# Designing a nanobody against an EndoU domain

The binder covers a patch of short strands and neighboring loops on an EndoU domain-containing protein from Enterobacterales. The strands offer hydrophobic side chains and an arginine, while the loops mix polar residues with prolines.

Target sequence: MLLTSKSPHPSQVWSTDKVVHAVGDIATAPDTQWFAQTGTGGVYTSKGKPANWVSYETRDGVRTRVVYQPATGKIVIAFPDNGPMPSSYKNIK

Starting nanobody: QVQLVETGGGLVQPGGSLRLSCTASGFTFSENVMTWYRQAPGKQRELVAVINSNGSTTNYTDSVRGRFTISRDNTKNMVYLQMNSLKPEDTAVYYCNVPESDSWGQGTQVTVSS

Structure prediction before any mutation:
């Protein structure tokens, strides 16, 4: 049953160290696909606030939503998320 | 203007249960990730639980996994935290939060003491 293998195994072994490693890999990988949650793809929004970039990337079978602020270098939030990405997010090339 | 109001905190014995509620307004609730954080005296605020916008995915910090359940009702703009098997280390002020817009409620005190 694929639903049980994905949920219990990756969720149950998501330690602080494993989460930090996966998120750090996603945030630094050159081929990570980023989308603009705020703004149009720049480091700042048109109003001058730090922009939020979002990615949905899979590591070790776990799809993770990562929200990152490139202007500050901070992760806003990251967690396993199999839900659909909102269609309003604009692709960043 | 974002408003978040937490209710449901209180004093409970170890092993007991509480259900926290958060009423949200001033933003499109159904499009936003919601979280619960907690802060114990003298400690930094820590993430407890997260729920995605439609409620299909939840996650928890390790210390509460299997004991706490986050849920949401997008028709009422409410998010909940069901807390079971409470321990003294769960004592904290609990906050509802919209992390992607950095919006916080005023918190509700949970005290677990024998």
């Amino acid at each position: 049953m694929l639903l049980t293998s994905k949920s219990p195994h990756p969720s149950q072994v998501w330690s602080t160290d494993k989460v930090v490693h996966a998120v750090g890999d996603i945030a630094t990988a050159p081929d990570t696909q980023w989308f603009a949650q705020t703004g149009t793809g720049g480091v700042y929004t048109s109003k001058g606030k730090p922009a939020n970039w979002v990615s949905y990337e899979t590591r070790d079978g776990v799809r993770t939503r990562v929200v990152y602020q490139p202007a500050t270098g901070k992760i806003v939030i990251a967690f396993p998320d199999n839900g659909p990405m909102p269609s309003s997010y604009k692709n960043i090339k | 203007q974002v408003q978040l109001v937490e209710t449901g905190g209180g004093l409970v014995q170890p092993g007991g249960s509480l259900r926290l509620s958060c009423t949200a307004s001033g933003f499109t609730f159904s499009e936003n990730v919601m979280t619960w954080y907690r802060q114990a005296p003298g400690k930094q605020r820590e993430l407890v639980a997260v729920i995605n916008s439609n409620g299909s995915t939840t996650n928890y910090t390790d210390s509460v996994r299997g004991r706490f359940t986050i849920s949401r009702d997008n028709t009422k703009n409410m998010v909940y935290l069901q807390m079971n098997s409470l321990k003294p280390e769960d004592t904290a002020v609990y906050y509802c939060n919209v992390p992607e817009s950095d919006s916080w409620g005023q918190g509700t005190q949970v005290t677990v003491s024998s």

Numbering runs sequentially along each chain, without an antibody scheme, and CDR1 to CDR3 are the nanobody's binding loops. Every replacement is made in the binder and judged against the running best, initially the starting design. However believable they look, all structures and binding effects here are computed, not measured.

## Variant 1

Q: What is the effect of Thr35Lys + Asn52Pro + Glu100Asp?

A: The predicted effect is strongly negative. No reliable pose emerges, so only the old contacts offer clues. Thr35 in CDR1 grazes target Ile77. Asn52 in CDR2 rests on target Phe79 and hydrogen-bonds to Asp81, which proline cannot do. Glu100 in CDR3 forms a salt bridge with target Arg65, hydrogen-bonds to Gln37 and lies against Val67 and Ile77. The shorter aspartate may fall short of these partners, but any of the replacements could be responsible.

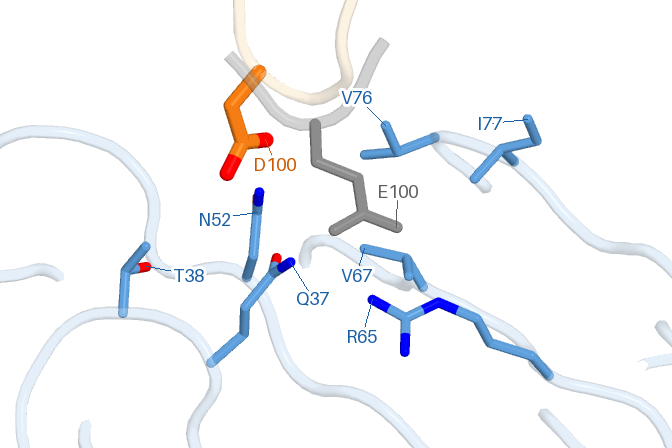
Glu100Asp overlaid on the earlier pose near target Gln37, Arg65 and Val67, with the old side chain gray, the new one orange and target residues blue. Here and below, any dashes link polar atoms that lie close in one sampled model; some don't hold up in repeat predictions, and the text doesn't count them.

## Variant 2

Q: How does Val33Ile + Ser56Thr compare?

A: It comes out behind in the prediction. Val33 in CDR1 sits against target Phe79, while Ser56 in CDR2 only brushes Gly83. Each replacement adds a carbon and might crowd the interface, though the variant's placement is too uncertain to tell.

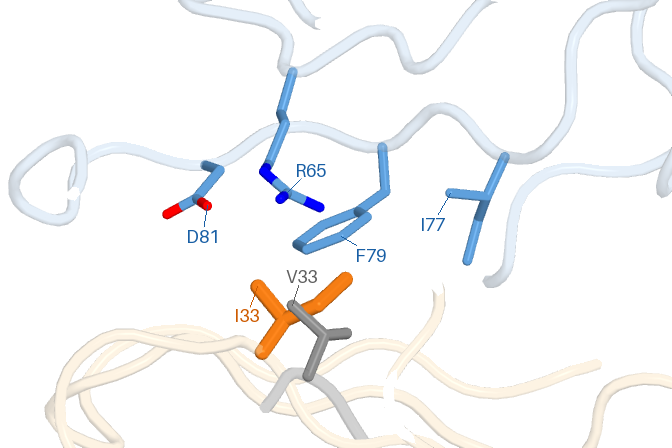
Val33Ile with target Arg65, Ile77 and Phe79.

## Variant 3

Q: What happens with Val50Ile + Ser56Gly?

A: The prediction is essentially unchanged, and the running best stays. In CDR2, Val50 contacts target Phe79, and the larger isoleucine also reaches Ile77. Gly56 gives up serine's faint touch on target Gly83. The pose shifts and binder Glu31 gains a hydrogen bond to target Ser88, yet these extra contacts bring no net benefit.

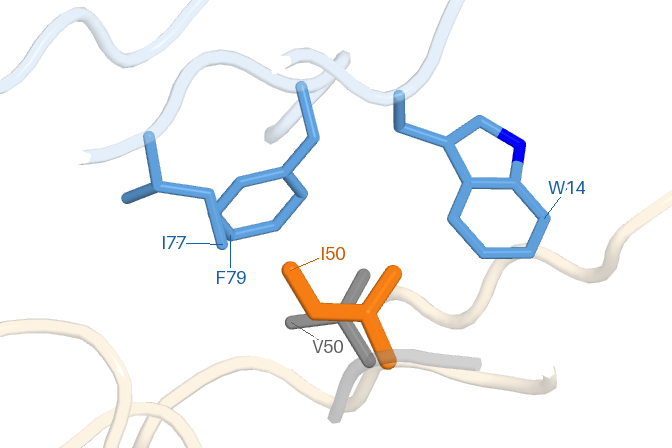
Val50Ile with target Trp14, Ile77 and Phe79.

## Variant 4

Q: How does Asn52Ser + Ser56Asn fare?

A: The modelled interaction gets weaker. With no dependable pose, the reason is a guess: serine may be too short to copy binder Asn52's contacts with target Phe79 and Asp81. The added bulk near target Gly83 could also matter.

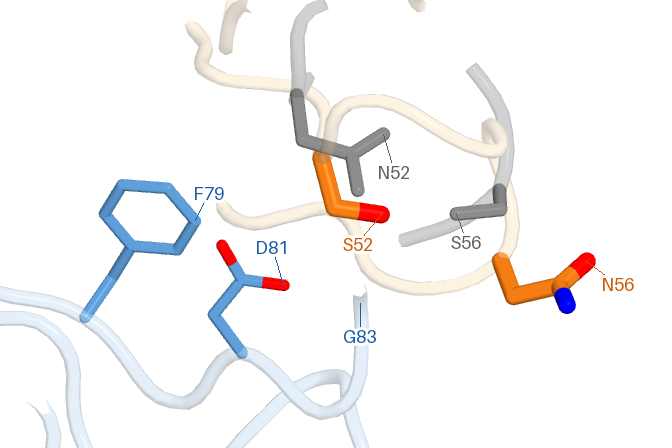
Asn52Ser + Ser56Asn with target Phe79, Asp81 and Gly83.

## Variant 5

Q: What does Val33Thr + Glu100Gln do?

A: The predicted effect is negative, and the binder cannot be placed with confidence. Threonine keeps valine's shape but brings a hydroxyl to the position facing target Phe79. Glutamine keeps glutamate's length but lacks the charge for a salt bridge with target Arg65, a plausible cost.

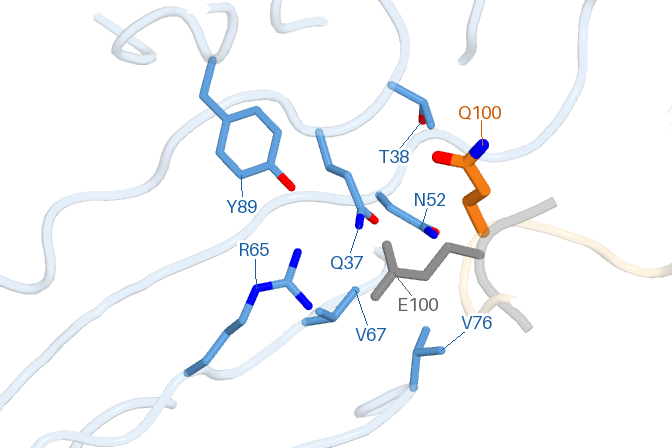
Glu100Gln with target Gln37, Arg65 and Val67.

## Variant 6

Q: Where does Asn52Gln + Asn59Ser + Glu100Lys land?

A: It falls far behind in the prediction, with no trustworthy pose. Lysine puts a positive charge where glutamate pairs with target Arg65, so repulsion is a likely contributor. The CDR2 replacements also lengthen the side chain bonded to target Asp81 and shorten the one resting on Pro80.

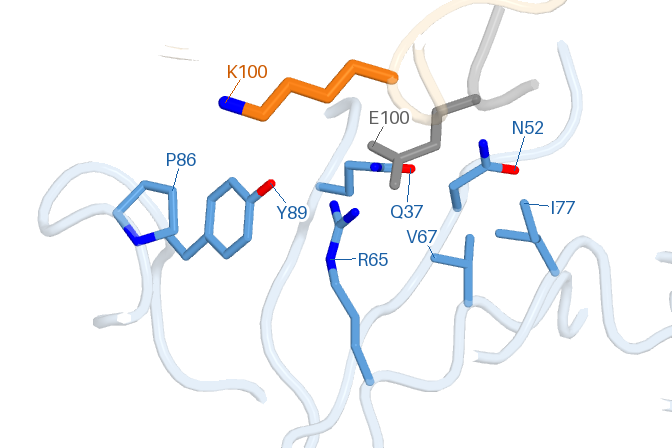
Glu100Lys with target Gln37, Arg65 and Ile77.

## Variant 7

Q: What follows from Val33Thr + Thr57Ser?

A: The modelled interaction gets stronger, and this becomes the running best. In a shifted pose, Thr33 lies against target Phe79 as valine did. Ser57 in CDR2 keeps threonine's contact with target Asp81 and its hydrogen bond to the Asn82 backbone, but loses the bond to Asp81. These contacts do not explain the gain. Since Thr33 is tolerated here, Glu100Gln looks the likelier problem in variant 5.

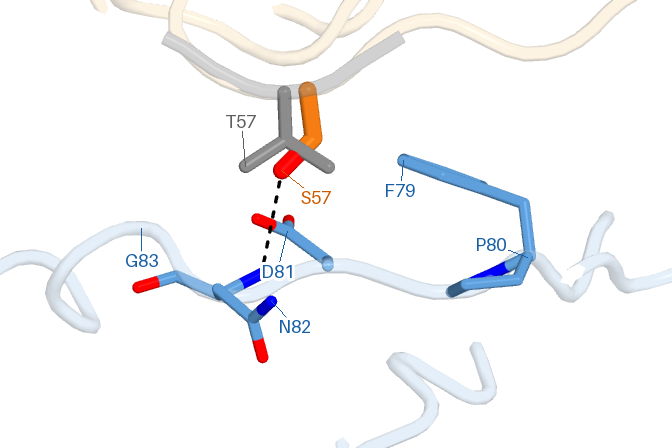
Thr57Ser with target Asp81, Asn82 and Gly83.

## Variant 8

Q: What is predicted for Asn52Ser + Ser57Thr?

A: The predicted effect is strongly negative, and no pose is convincing. Both positions touch target Asp81. Thr57 merely restores the starting residue, whereas Ser52 has now featured in two setbacks, suggesting that binder Asn52's amide is hard to replace.

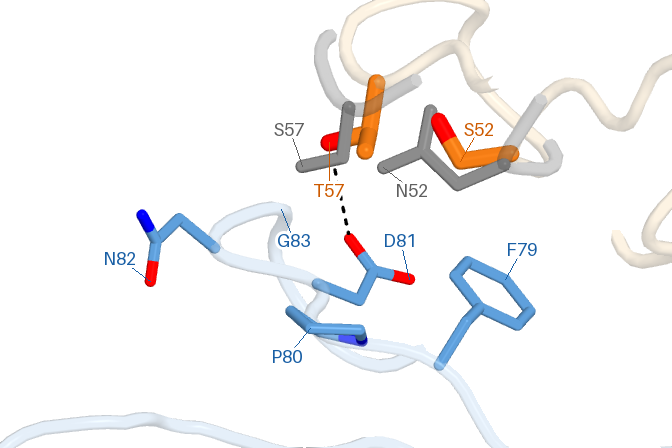
Ser57Thr + Asn52Ser with target Phe79, Asp81 and Asn82.

## Variant 9

Q: How does Thr33Asp + Asn54Met + Asn59Asp perform?

A: It finishes about level in the prediction and is not kept. Asp33 stays against target Phe79 and adds a salt bridge to Arg65. In CDR2, Met54 lies on target Pro84 and Pro86, where asparagine only skimmed Pro84. Position 59 trades its hydrogen bond to the target Pro80 backbone for contact with Leu3.

As the pose shifts, binder Glu31's backbone bonds to target Gln37, but binder Glu100 loses both Gln37 and its backbone bond to target Asn52. Gains and losses may cancel.

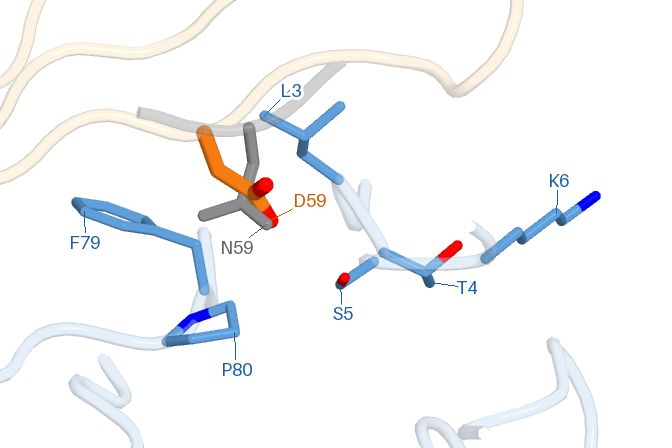
Asn59Asp with target Leu3, Phe79 and Pro80.

## Variant 10

Q: What comes of Thr35Val + Ser57Gly?

A: The modelled interaction gets much weaker, leaving the pose unresolved. Valine removes a hydroxyl near target Ile77. Glycine removes the side chain that meets target Asp81 and the Asn82 backbone, and may loosen CDR2. Either could account for the drop.

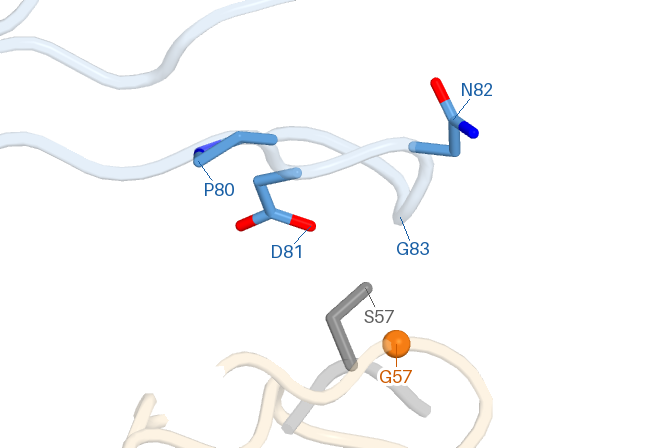
Ser57Gly with target Pro80, Asp81 and Asn82.

## Variant 11

Q: What is the result of Glu31Ile + Pro99Asp?

A: It comes out ahead in the prediction, and both replacements carry forward. Glu31 in CDR1 has no lasting contact, while isoleucine just reaches target Pro86. In CDR3, position 99 exchanges proline's contact with target Ile77 for a backbone hydrogen bond to Gln37.

The binder moves, bringing its Thr33, framework Leu47 and Glu100 against target Arg65, Ile77 and Val76, respectively. Binder Asn52 leaves target Phe79, Asn59 loses its bond to target Pro80, and Glu100 no longer nestles against target Gln37. Neither replacement can be credited alone.

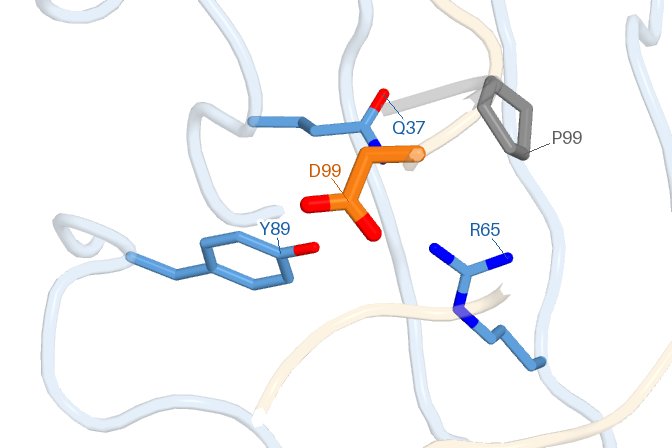
Pro99Asp with target Gln37, Arg65 and Tyr89, the old binder overlaid on the new pose.

## Variant 12

Q: How does Val50Ile + Ser53Leu + Asp99Pro turn out?

A: The predicted effect is positive, making this the running best. Ile50 adds target Leu3 to valine's partners, Ile77 and Phe79. Leu53 in CDR2 rests on target Pro86, where serine only grazed Pro84. Pro99 gives up the bond to target Gln37 and returns to Ile77. The pose shifts again, reversing the surrounding gains and losses of variant 11.

Fuller hydrophobic packing may explain the improvement, although Ile50 brought no net gain in variant 3.

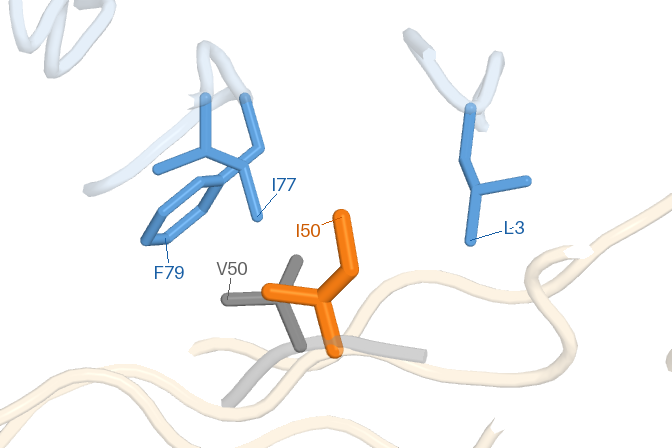
Val50Ile with target Leu3, Ile77 and Phe79.

## Variant 13

Q: What does Ile50Val + Glu100Asp produce?

A: The variant drops far behind in the prediction and lacks a credible pose. Valine offers less surface to target Leu3, Ile77 and Phe79, but it served in earlier designs. Suspicion therefore falls on Asp100, which keeps the charge but may not span target Arg65 and Gln37.

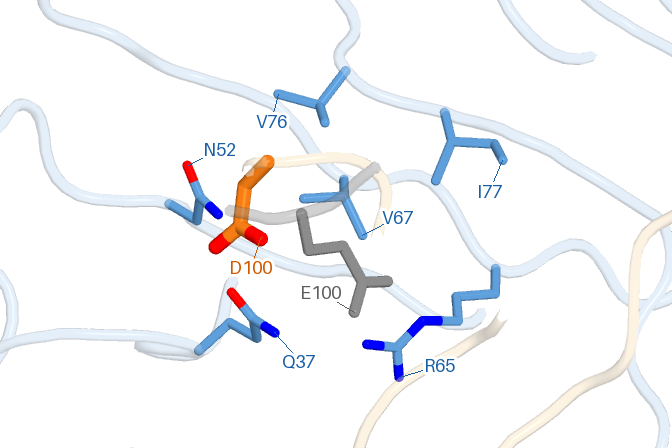
Glu100Asp overlaid on the earlier pose near target Gln37, Arg65 and Val67.

## Variant 14

Q: What happens with Leu53Phe + Ser57Thr + Asn59Gln?

A: The modelled interaction gets much weaker. Phe53 extends leucine's contact with target Pro86 to Pro84 and Met85. Thr57 swaps the bond to the target Asn82 backbone for one to Asp81 and touches Phe79. Gln59 keeps the bond to target Pro80 but moves from Leu3 to Pro8 and Phe79.

In the altered pose, binder Ile31 settles on target Pro86 and Thr33 bonds to target Arg65, while binder Asn52 stops packing against target Asp81. Disturbance around Asp81 and Asn82 may matter, but the contacts do not readily explain so large a loss.

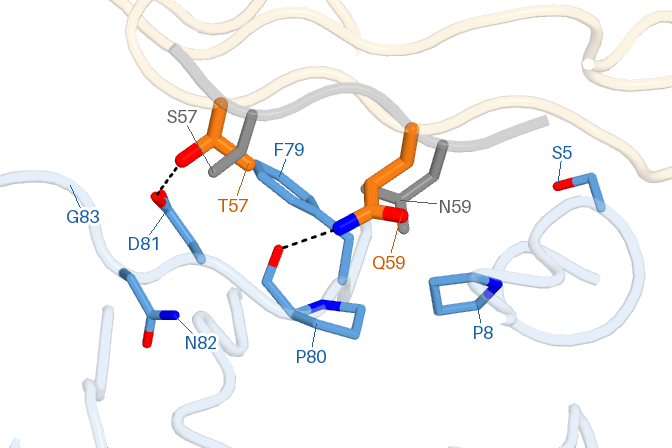
Asn59Gln + Ser57Thr with target Pro8, Phe79, Pro80 and Asp81.

## Variant 15

Q: How does Ile50Glu + Asn54Asp + Asn59Val compare?

A: The predicted effect is strongly negative, and no clear pose is found. Glu50 would put a charge among target Leu3, Ile77 and Phe79, probably at a high cost. Val59 cannot supply asparagine's hydrogen bond to the target Pro80 backbone, and Asp54 adds another charge near target Gly83 and Pro84.

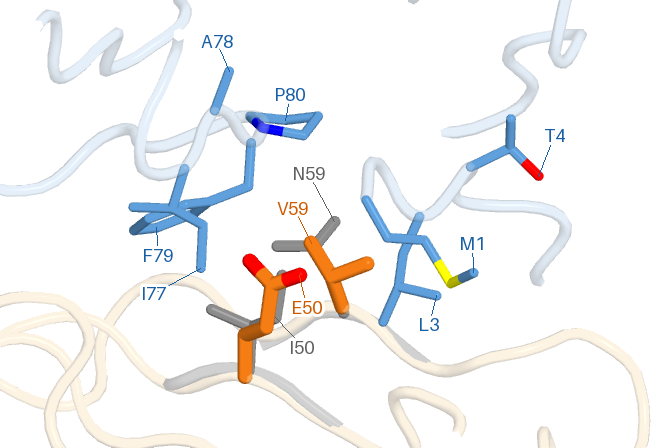
Asn59Val + Ile50Glu overlaid on the earlier pose near target Leu3, Ile77, Phe79 and Pro80.

## Variant 16

Q: What is the effect of Asn59Gly + Pro99Asp?

A: It comes out behind in the prediction. Gly59 loses the bond to target Pro80 and only skims Leu3, Thr4 and Phe79. Asp99 leaves target Ile77 for a backbone bond to Gln37 and a salt bridge with Arg65.

The shift brings binder Thr33 and Leu47 onto target Arg65 and Ile77, slides Leu53 from target Pro86 to Pro84, and reduces Glu100's contact with target Gln37. Asp99 was part of a gain in variant 11, so its value may depend on context, or the glycine may be the liability.

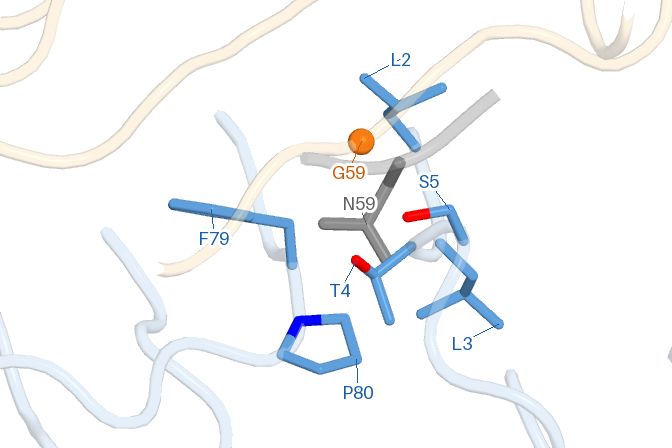
Asn59Gly with target Leu3, Thr4, Phe79 and Pro80.

## Variant 17

Q: How does Thr33Phe + Glu100Ile fare?

A: The modelled interaction gets far weaker, with no reliable placement. Phenylalanine may be too large for threonine's spot against target Phe79. Isoleucine might suit target Val67, but its side chain can neither pair with Arg65 nor hydrogen-bond to Gln37.

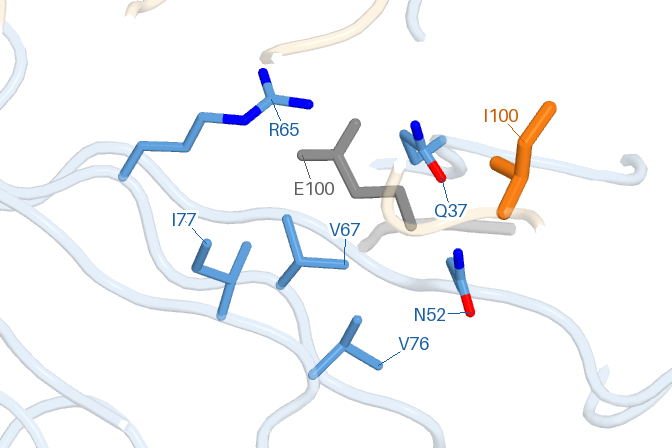
Glu100Ile overlaid on the earlier pose near target Gln37, Arg65 and Val67.

## The final design

The overall best is variant 12, carrying Glu31Ile + Val33Thr + Val50Ile + Ser53Leu + Thr57Ser. It comes out far ahead of the start in the prediction, with moderate confidence in its interface.

Final nanobody: QVQLVETGGGLVQPGGSLRLSCTASGFTFSINTMTWYRQAPGKQRELVAIINLNGSSTNYTDSVRGRFTISRDNTKNMVYLQMNSLKPEDTAVYYCNVPESDSWGQGTQVTVSS

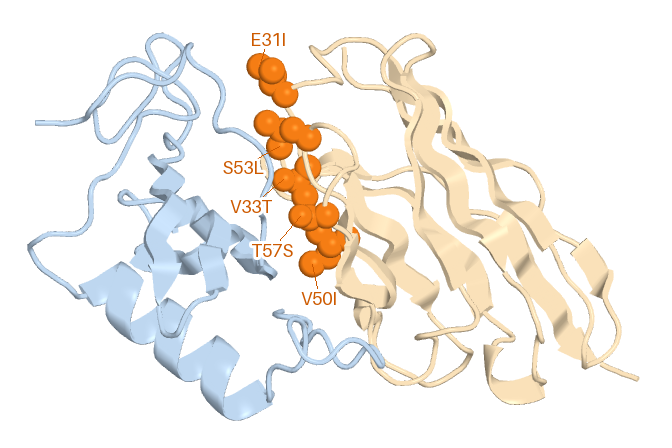
The final complex, with the target pale blue, the binder pale orange and side chains that differ from the start as orange spheres.

## What this target wants from a binder

The predictions favor covering the target's Leu3, Ile77 and Phe79 with modest, mostly nonpolar side chains: binder Ile50, supported by Thr33, Pro99 and framework Leu47. Binder Leu53 extends that cover to target Pro86.

They also favor polar side chains of the right reach. Binder Glu100 pairs with target Arg65 and bonds to Gln37, and binder Asn52 bonds to target Asp81. Binder Ser57 and Asn59 meet the target's backbone at Asn82 and Pro80.

Every variant that replaces binder Glu100 or Asn52 falls behind, so both are best kept, although neither is ever changed alone. With the same caveat, the predictions discourage a charge at binder position 50, a large side chain at 33, and glycine at 57 or 59. Extra contacts and salt bridges do not by themselves ensure stronger predicted binding.